User: The target is a DinI family protein from Enterobacterales.

Target sequence: MRVEIKIDRRNEKSLPSDGLEQIDRELKKRLNKKYHSTETSTRFATATDIVITGASKDASKVIRKMVEEMFEEADEWLVCEEIEIA

Starting nanobody, numbered sequentially along its chain: QVQLQESGGGLVQAGGSLRLSCKASGIRLVYYVMTWYRQAPGKERELVALISIMEAPKTVDSVKGRFTISRDNVQNTVYLEMNNLKPEDTAVYYCNARLPSKGLNYWGQGTQVTVSS

Predicted structure:
């Protein structure tokens, strides 16, 4: 199966310089707990989207939920560049 | 201690522009769902614009094409650019930060925007 995360390009400044790499790594980590033979990619695009291919209808619903939860928990895995927070 | 501080409000003529800022301390905005709300006298607080990592910047239909929400991770600040302002946009504008996974919800103090005809 293949899961692609598209991030709206307008969010690029909101992410650390390696933000796409971190997202892809976390997605792989979560998918591999439940599925085998997964391919992932993450890129900037003109609109945010989740593209799933090679998965059943039920698996696609689970994966979309998994991605949503992943981003709601971003403070646990997304490491932003150090800045002073005053 | 978490604080959201709005600024940039004021009095402006119809057709004019303002840029609101919401600077955060004590939290990193990148992790939060950031929303601008507004409340006119005698009305309910209404959503104006929203931005998060996952969701594209969104604005409600009444301000579509006139208002733009954006975020700057380095400045830890969310902006609302308001163009072609109308008297109907007169309200107190509030910044909100939510982290649903942890049940966190923070509000700023609000900034007054007044649009004269």
């Amino acid at each position: 199966m293949r899961v692609e995360i598209k991030i709206d390009r307008r969010n690029e400044k909101s992410l650390p310089s390696d933000g796409l790499e971190q997202i892809d790594r976390e997605l792989k980590k979560r998918l591999n707990k439940k599925y085998h033979s997964t391919e992932t990619s993450t890129r900037f695009a003109t609109a945010t989207d989740i593209v799933i291919t090679g998965a059943s209808k039920d698996a696609s619903k689970v994966i979309r939920k998994m991605v949503e939860e992943m981003f709601e928990e971003a403070d646990e895995w997304l490491v932003c560049e150090e800045i002073e927070i005053a | 201690q978490v604080q959201l501080q709005e600024s940039g409000g004021g009095l402006v003529q119809a057709g004019g522009s303002l840029r609101l800022s919401c600077k955060a301390s004590g939290i990193r905005l990148v992790y939060y769902v950031m929303t601008w709300y507004r409340q006119a006298p005698g009305k309910e607080r209404e959503l104006v614009a929203l931005i998060s990592i996952m969701e594209a910047p969104k604005t409600v239909d009444s301000v579509k094409g006139r208002f733009t929400i954006s975020r700057d991770n380095v400045q830890n600040t969310v902006y609302l650019e308001m163009n072609n302002l109308k008297p109907e946009d007169t309200a107190v504008y509030y910044c909100n930060a939510r982290l649903p996974s942890k049940g966190l919800n923070y509000w700023g103090q609000g900034t007054q925007v007044t649009v004269s005809s």

Every structure and binding outcome here is computed, not measured.

The first trial is Y31I. The binder's Tyr31, in CDR1, rests against the target's Ala74, Asp75, Leu78 and Cys80 and hydrogen-bonds to Leu78's backbone. How does predicted affinity change?

Model: Predicted affinity falls, and no reliable placement emerges. Isoleucine has neither a ring nor a side-chain hydrogen-bond donor, and this patch may need both. The starting design stays.

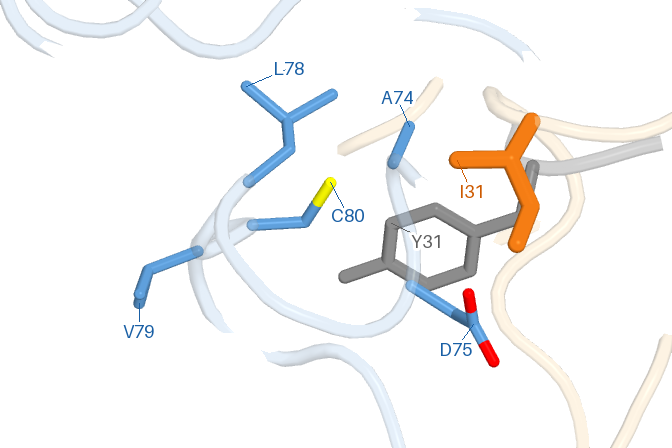
Y31I near the target's Ala74, Asp75, Leu78 and Cys80, with the old side chain gray, the new orange and target residues blue. Dashes in these pictures mark polar contacts in a single prediction; the description keeps to bonds found in a majority of the models.

User: Y31L/A56P replaces that tyrosine and CDR2's Ala56, which touches the target's Asp8. Weaker or stronger?

Model: Predicted weaker, with an uncertain pose, so neither edit stays. Leucine also lacks the ring and donor, while proline could constrain CDR2. Either might be responsible.

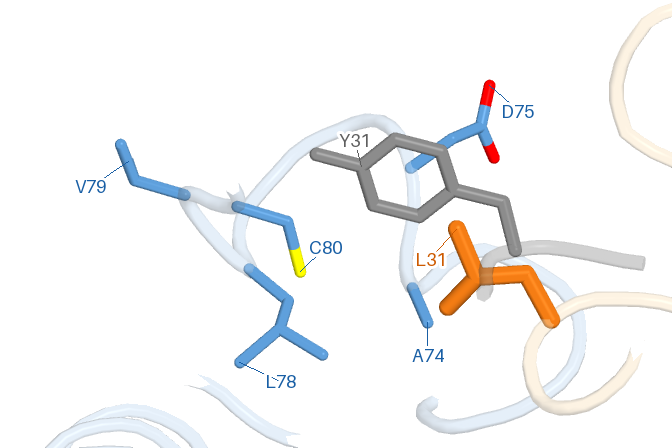
Y31L near the target's Ala74, Asp75, Leu78 and Cys80.

User: A56N alone changes the alanine beside the target's Asp8. Which direction does binding move?

Model: Upward in the prediction, making this the running best. Asn56 touches the target's Ala47 and hydrogen-bonds to Thr48's backbone and side chain. Those bonds probably outweigh the backbone bonds lost by the binder's Ile53 and Met54.

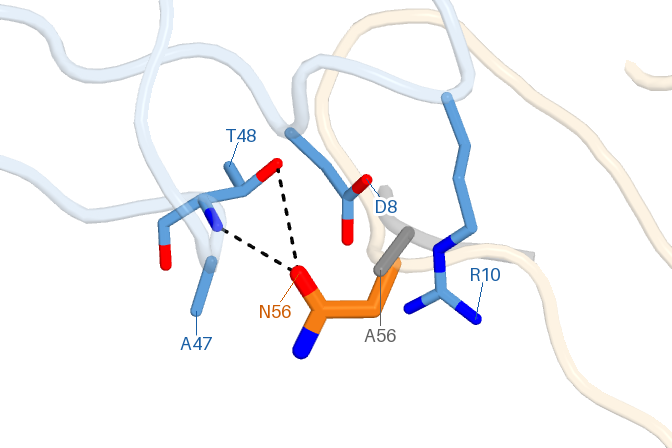
A56N with the target's Asp8, Arg10, Ala47 and Thr48.

User: In V30H/I51Y, CDR1's Val30 contacts the target's Leu15 and Cys80, while CDR2's Ile51 grazes Asn11 and Ser14. Does the binder become less sticky?

Model: Yes, it is predicted less sticky, so both edits are dropped. His30 hydrogen-bonds to the target's Ser14 backbone and Tyr51 to Asn11, but the binder shifts, and its Ile53 leaves the target's Phe71. The added bulk may displace it.

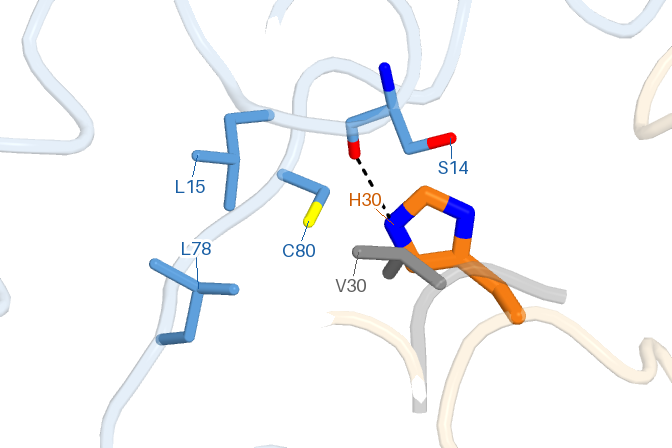
V30H with the target's Ser14, Leu15, Leu78 and Cys80.

User: Y31L alone removes the tyrosine lying along the target's Ala74, Asp75, Leu78 and Cys80. Where does it land relative to the running best?

Model: Far below it in predicted binding, with no dependable pose. Leucine is damaging even without the proline, suggesting that hydrophobicity alone is insufficient here. Tyr31 stays.

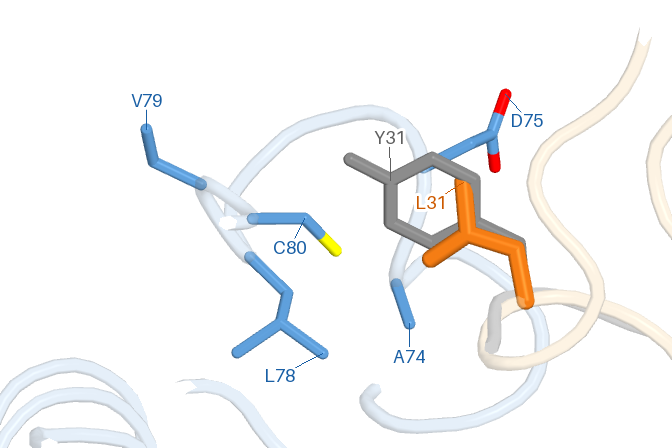
Y31L beside the target's Ala74, Asp75, Leu78 and Cys80.

User: I53R changes a CDR2 residue nestled against the target's Ile7, Leu15 and Phe71. What happens to predicted affinity?

Model: It falls sharply, and the binder cannot be placed with confidence. Burying a long, charged side chain among these nonpolar residues is probably costly. Ile53 stays.

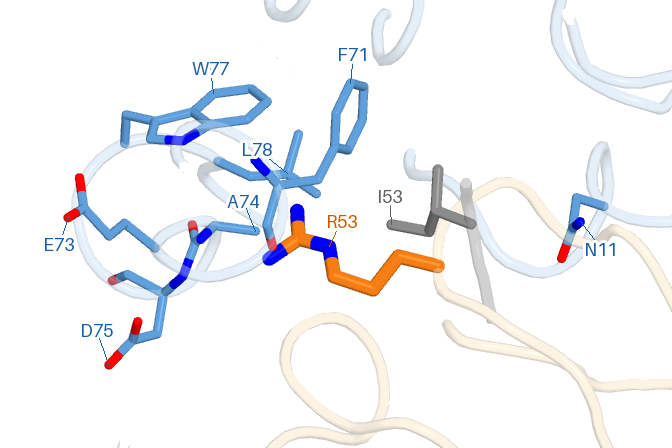
I53R, laid onto the earlier design's pose, near the target's Asn11, Phe71, Trp77 and Leu78.

User: I51N replaces the isoleucine that brushes the target's Asn11 and Ser14. Weaker or stronger?

Model: Predicted weaker, so Ile51 remains. Asn51 makes no lasting target contact, and the binder's Ser52 and Arg71 lose hydrogen bonds to the target's Asn11 and Ser14, respectively, though other contacts form. Isoleucine may help position its neighbors.

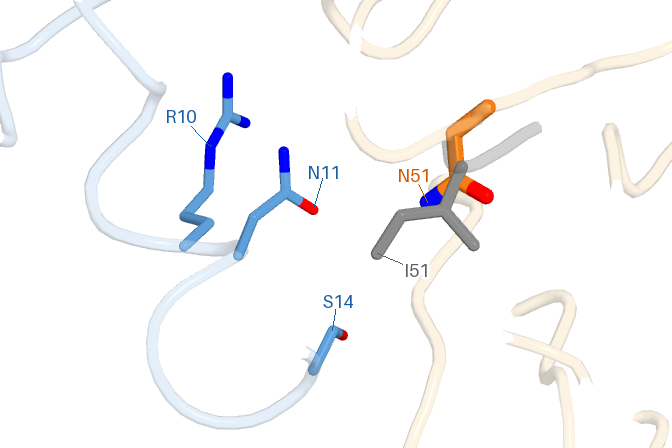
I51N near the target's Arg10, Asn11 and Ser14.

User: S101K is in CDR3, where Ser101 touches the target's Glu72 and hydrogen-bonds to its backbone. Which way does binding move?

Model: Predicted binding moves upward, and S101K joins the running best. Lys101 gives up that bond but forms a salt bridge with the target's Glu73. A positive charge likely suits this acidic helix.

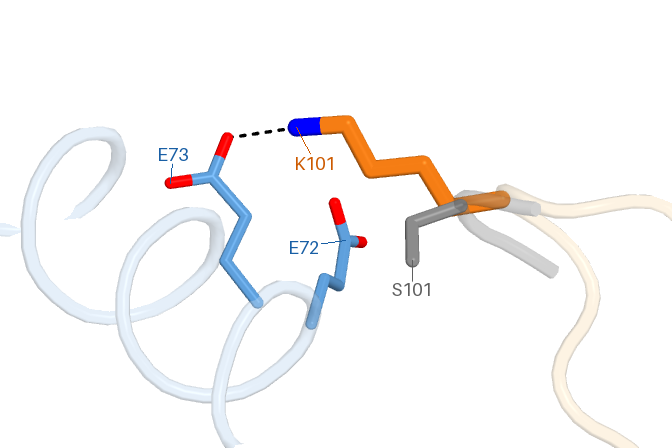
S101K with the target's Glu72 and Glu73.

User: In M34S/M54L, CDR1's Met34 has no consistent target contact, while CDR2's Met54 meets the target's Ile5, Thr48, Ile50 and Phe71. Is the binder less sticky?

Model: No, it is predicted stickier, and both edits carry forward. Leu54 keeps the target's Thr48 and Phe71, exchanging Ile5 and Ile50 for Val67 and Glu68. Ser34 remains off the interface. Leucine may fit this largely nonpolar patch better, but an indirect contribution from Ser34 is also possible.

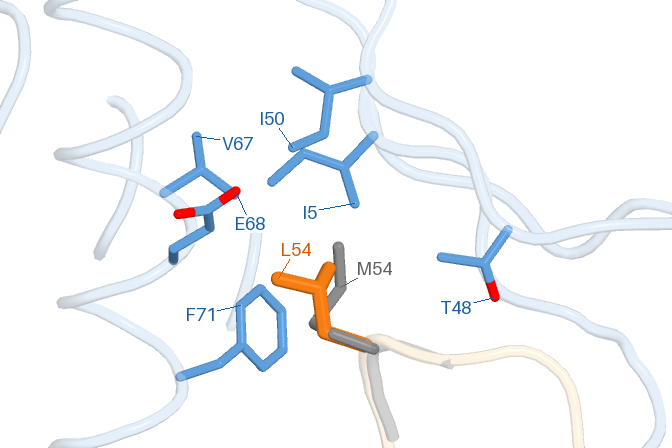
M54L among the target's Ile5, Thr48, Ile50, Val67, Glu68 and Phe71.

User: Next is I51Y/N56S. Ile51 now leans on the target's Asn11, and Asn56 touches Ala47 and bonds to Thr48. Where does this variant land?

Model: Far below the running best in the prediction, so it is discarded. Tyr51 hydrogen-bonds to the target's Asn11. Ser56 bonds to the target's Asp8 and Thr48 backbone but loses Thr48's side chain and Ala47. The binder's Val30 also leaves the target's Leu15 and Leu78. The new bonds apparently cannot compensate.

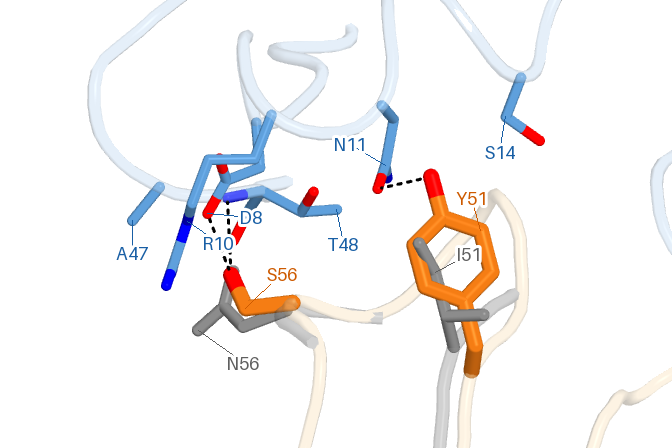
I51Y/N56S with the target's Asp8, Asn11, Ser14, Ala47 and Thr48.

User: In R28Q/S52A, CDR1's Arg28 skims the target's Cys80, Glu81 and Ile83, while CDR2's Ser52 makes a backbone hydrogen bond to Asn11. How does predicted affinity respond?

Model: It falls, and neither edit is kept. Gln28 only grazes the target's Glu82, and Ala52 contacts Phe71 and Glu72 in place of the Asn11 bond. The binder's Asn56 also loses its bond to the target's Thr48 side chain, suggesting a less well seated CDR2.

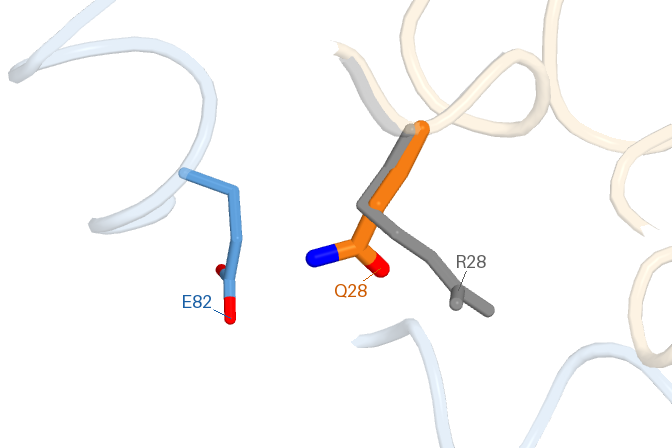
R28Q near the target's Glu82, with the old binder laid onto the new pose.

User: S52T/N56Y changes the binder residues bonded to the target's Asn11 and Thr48. Weaker or stronger?

Model: Predicted much weaker, so both are dropped. The binder docks differently, with Thr52 against the target's Phe71 and Glu72, and Tyr56 against Thr48, Ile50 and Phe71 while hydrogen-bonding to Glu68. The larger side chains may not fit the earlier arrangement.

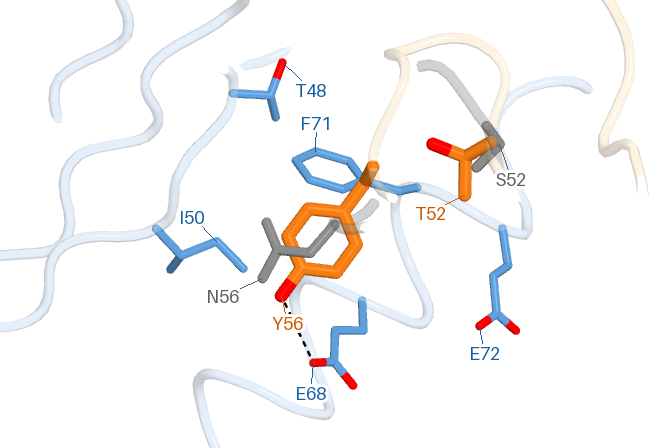
S52T/N56Y with the target's Thr48, Ile50, Glu68, Phe71 and Glu72, the old binder laid onto the new pose.

User: R28P/K101S replaces the arginine lightly touching the target's Cys80, Glu81 and Ile83, and the lysine paired with Glu73. Which direction does binding go?

Model: Steeply downward in the prediction, leaving the running best unchanged. Pro28 contacts the target's Ile83, Ser101 only brushes Glu72 and Asp75, and the pose shifts. Losing the salt bridge probably contributes, given the earlier S101K result, though proline may hurt too.

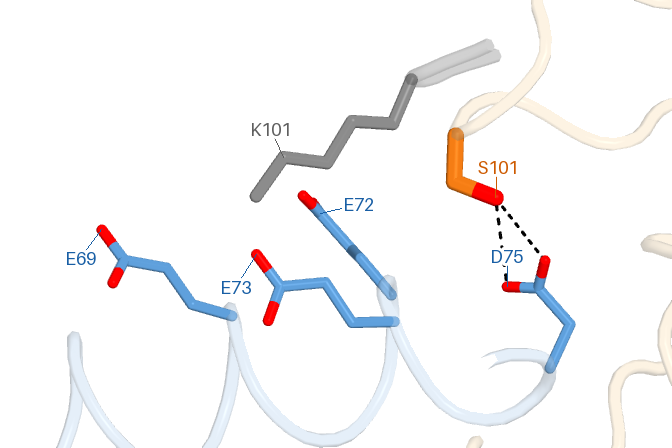
K101S near the target's Glu69, Glu72, Glu73 and Asp75.

User: R28I/Y31H changes that loosely engaged arginine and the tyrosine that covers the target's Ala74, Asp75, Leu78 and Cys80 and bonds to Leu78's backbone. Less sticky?

Model: No, predicted stickier, and this becomes the running best. Ile28 settles against the target's Cys80 and Ile83. His31 gives up Cys80 but hydrogen-bonds to the backbones of both Ala74 and Leu78. Unlike isoleucine or leucine, histidine preserves a ring that can donate hydrogen bonds. Either edit, or both, could explain the gain.

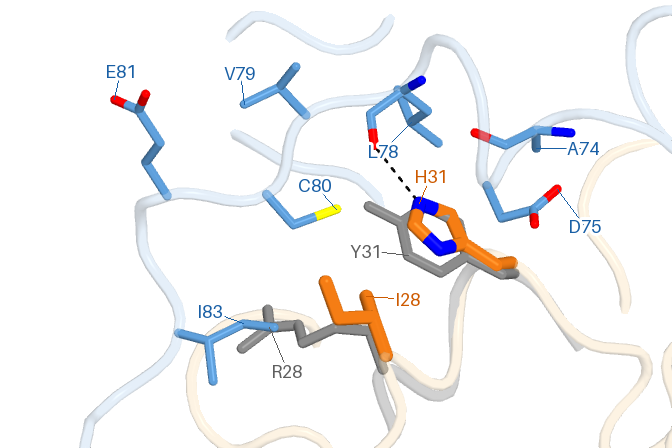
R28I/Y31H with the target's Ala74, Asp75, Leu78, Cys80 and Ile83.

User: In I28W/K102T, Ile28 touches the target's Cys80 and Ile83, while CDR3's Lys102 forms salt bridges with Asp75 and Glu76. Where does the variant land?

Model: Predicted binding is far below the running best, with no trustworthy pose, so neither edit stays. Threonine cannot form those salt bridges, and tryptophan may be too bulky. Their effects cannot be separated.

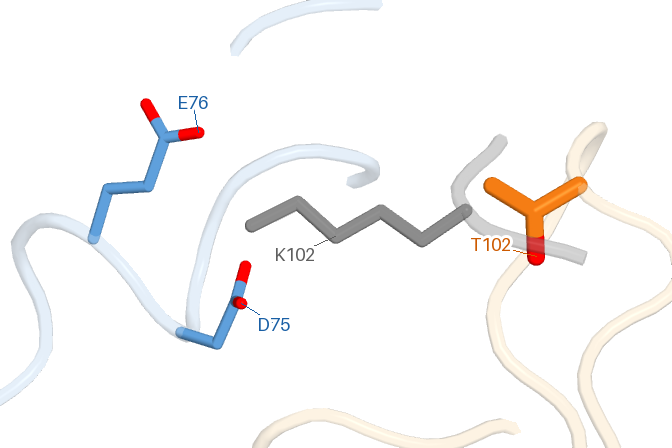
K102T, laid onto the earlier design's pose, near the target's Asp75 and Glu76.

User: H31K/E55Q replaces the histidine bonded to the target's Ala74 and Leu78 backbones, and CDR2's Glu55, which grazes Asp8, Asn11 and Thr48. What does predicted affinity do?

Model: It falls sharply, the placement is uncertain, and both edits are discarded. Lysine can donate hydrogen bonds but lacks a ring, consistent with shape mattering here, although E55Q may contribute.

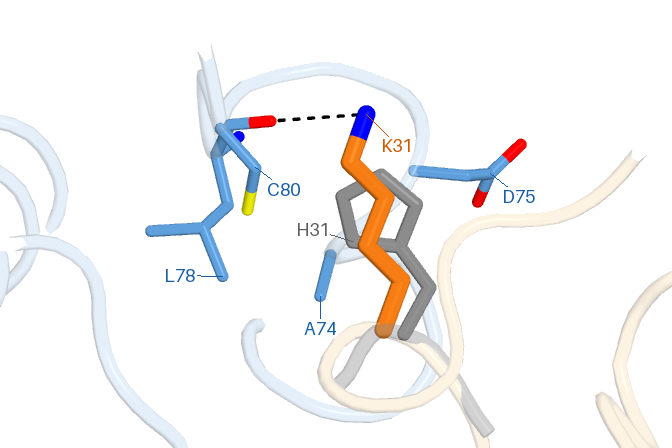
H31K near the target's Ala74, Asp75, Leu78 and Cys80.

User: Which design is best overall?

Model: The one carrying R28I/Y31H/M34S/M54L/A56N/S101K. It is predicted to bind far better than the start, with a confidently modelled interface.

Its sequence: QVQLQESGGGLVQAGGSLRLSCKASGIILVHYVSTWYRQAPGKERELVALISILENPKTVDSVKGRFTISRDNVQNTVYLEMNNLKPEDTAVYYCNARLPKKGLNYWGQGTQVTVSS

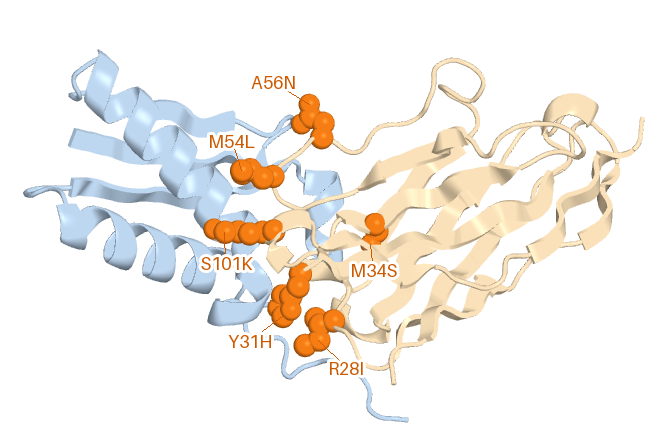
The whole final complex, with the target pale blue, the binder pale orange and side chains differing from the start as orange spheres.

User: What does this target want from a binder?

Model: The predictions favor a hydrogen-bonding ring at binder position 31, histidine or tyrosine, against the target's Ala74, Asp75 and Leu78. They favor nonpolar side chains at 53 and 54 around the target's Phe71, asparagine at 56 bonded to Thr48, and lysines at 101 and 102 facing Glu73, Asp75 and Glu76.

The binder's Ile28, Val30, Ile51 and Ser52 support these contacts, while its framework residues 71 and 73 to 76 engage the target around Ser14, Ile83 and Glu84. The case for individual residues at 28, 30, 52, 54 and 102, and for histidine over tyrosine at 31, rests on paired edits.

The predictions argue against aliphatic residues at 31, arginine at 53 and asparagine at 51 and, less certainly, against bulky rings at 28, 51 or 56 or removing either CDR3 lysine. They do not reward new hydrogen bonds that come at the expense of the surrounding fit.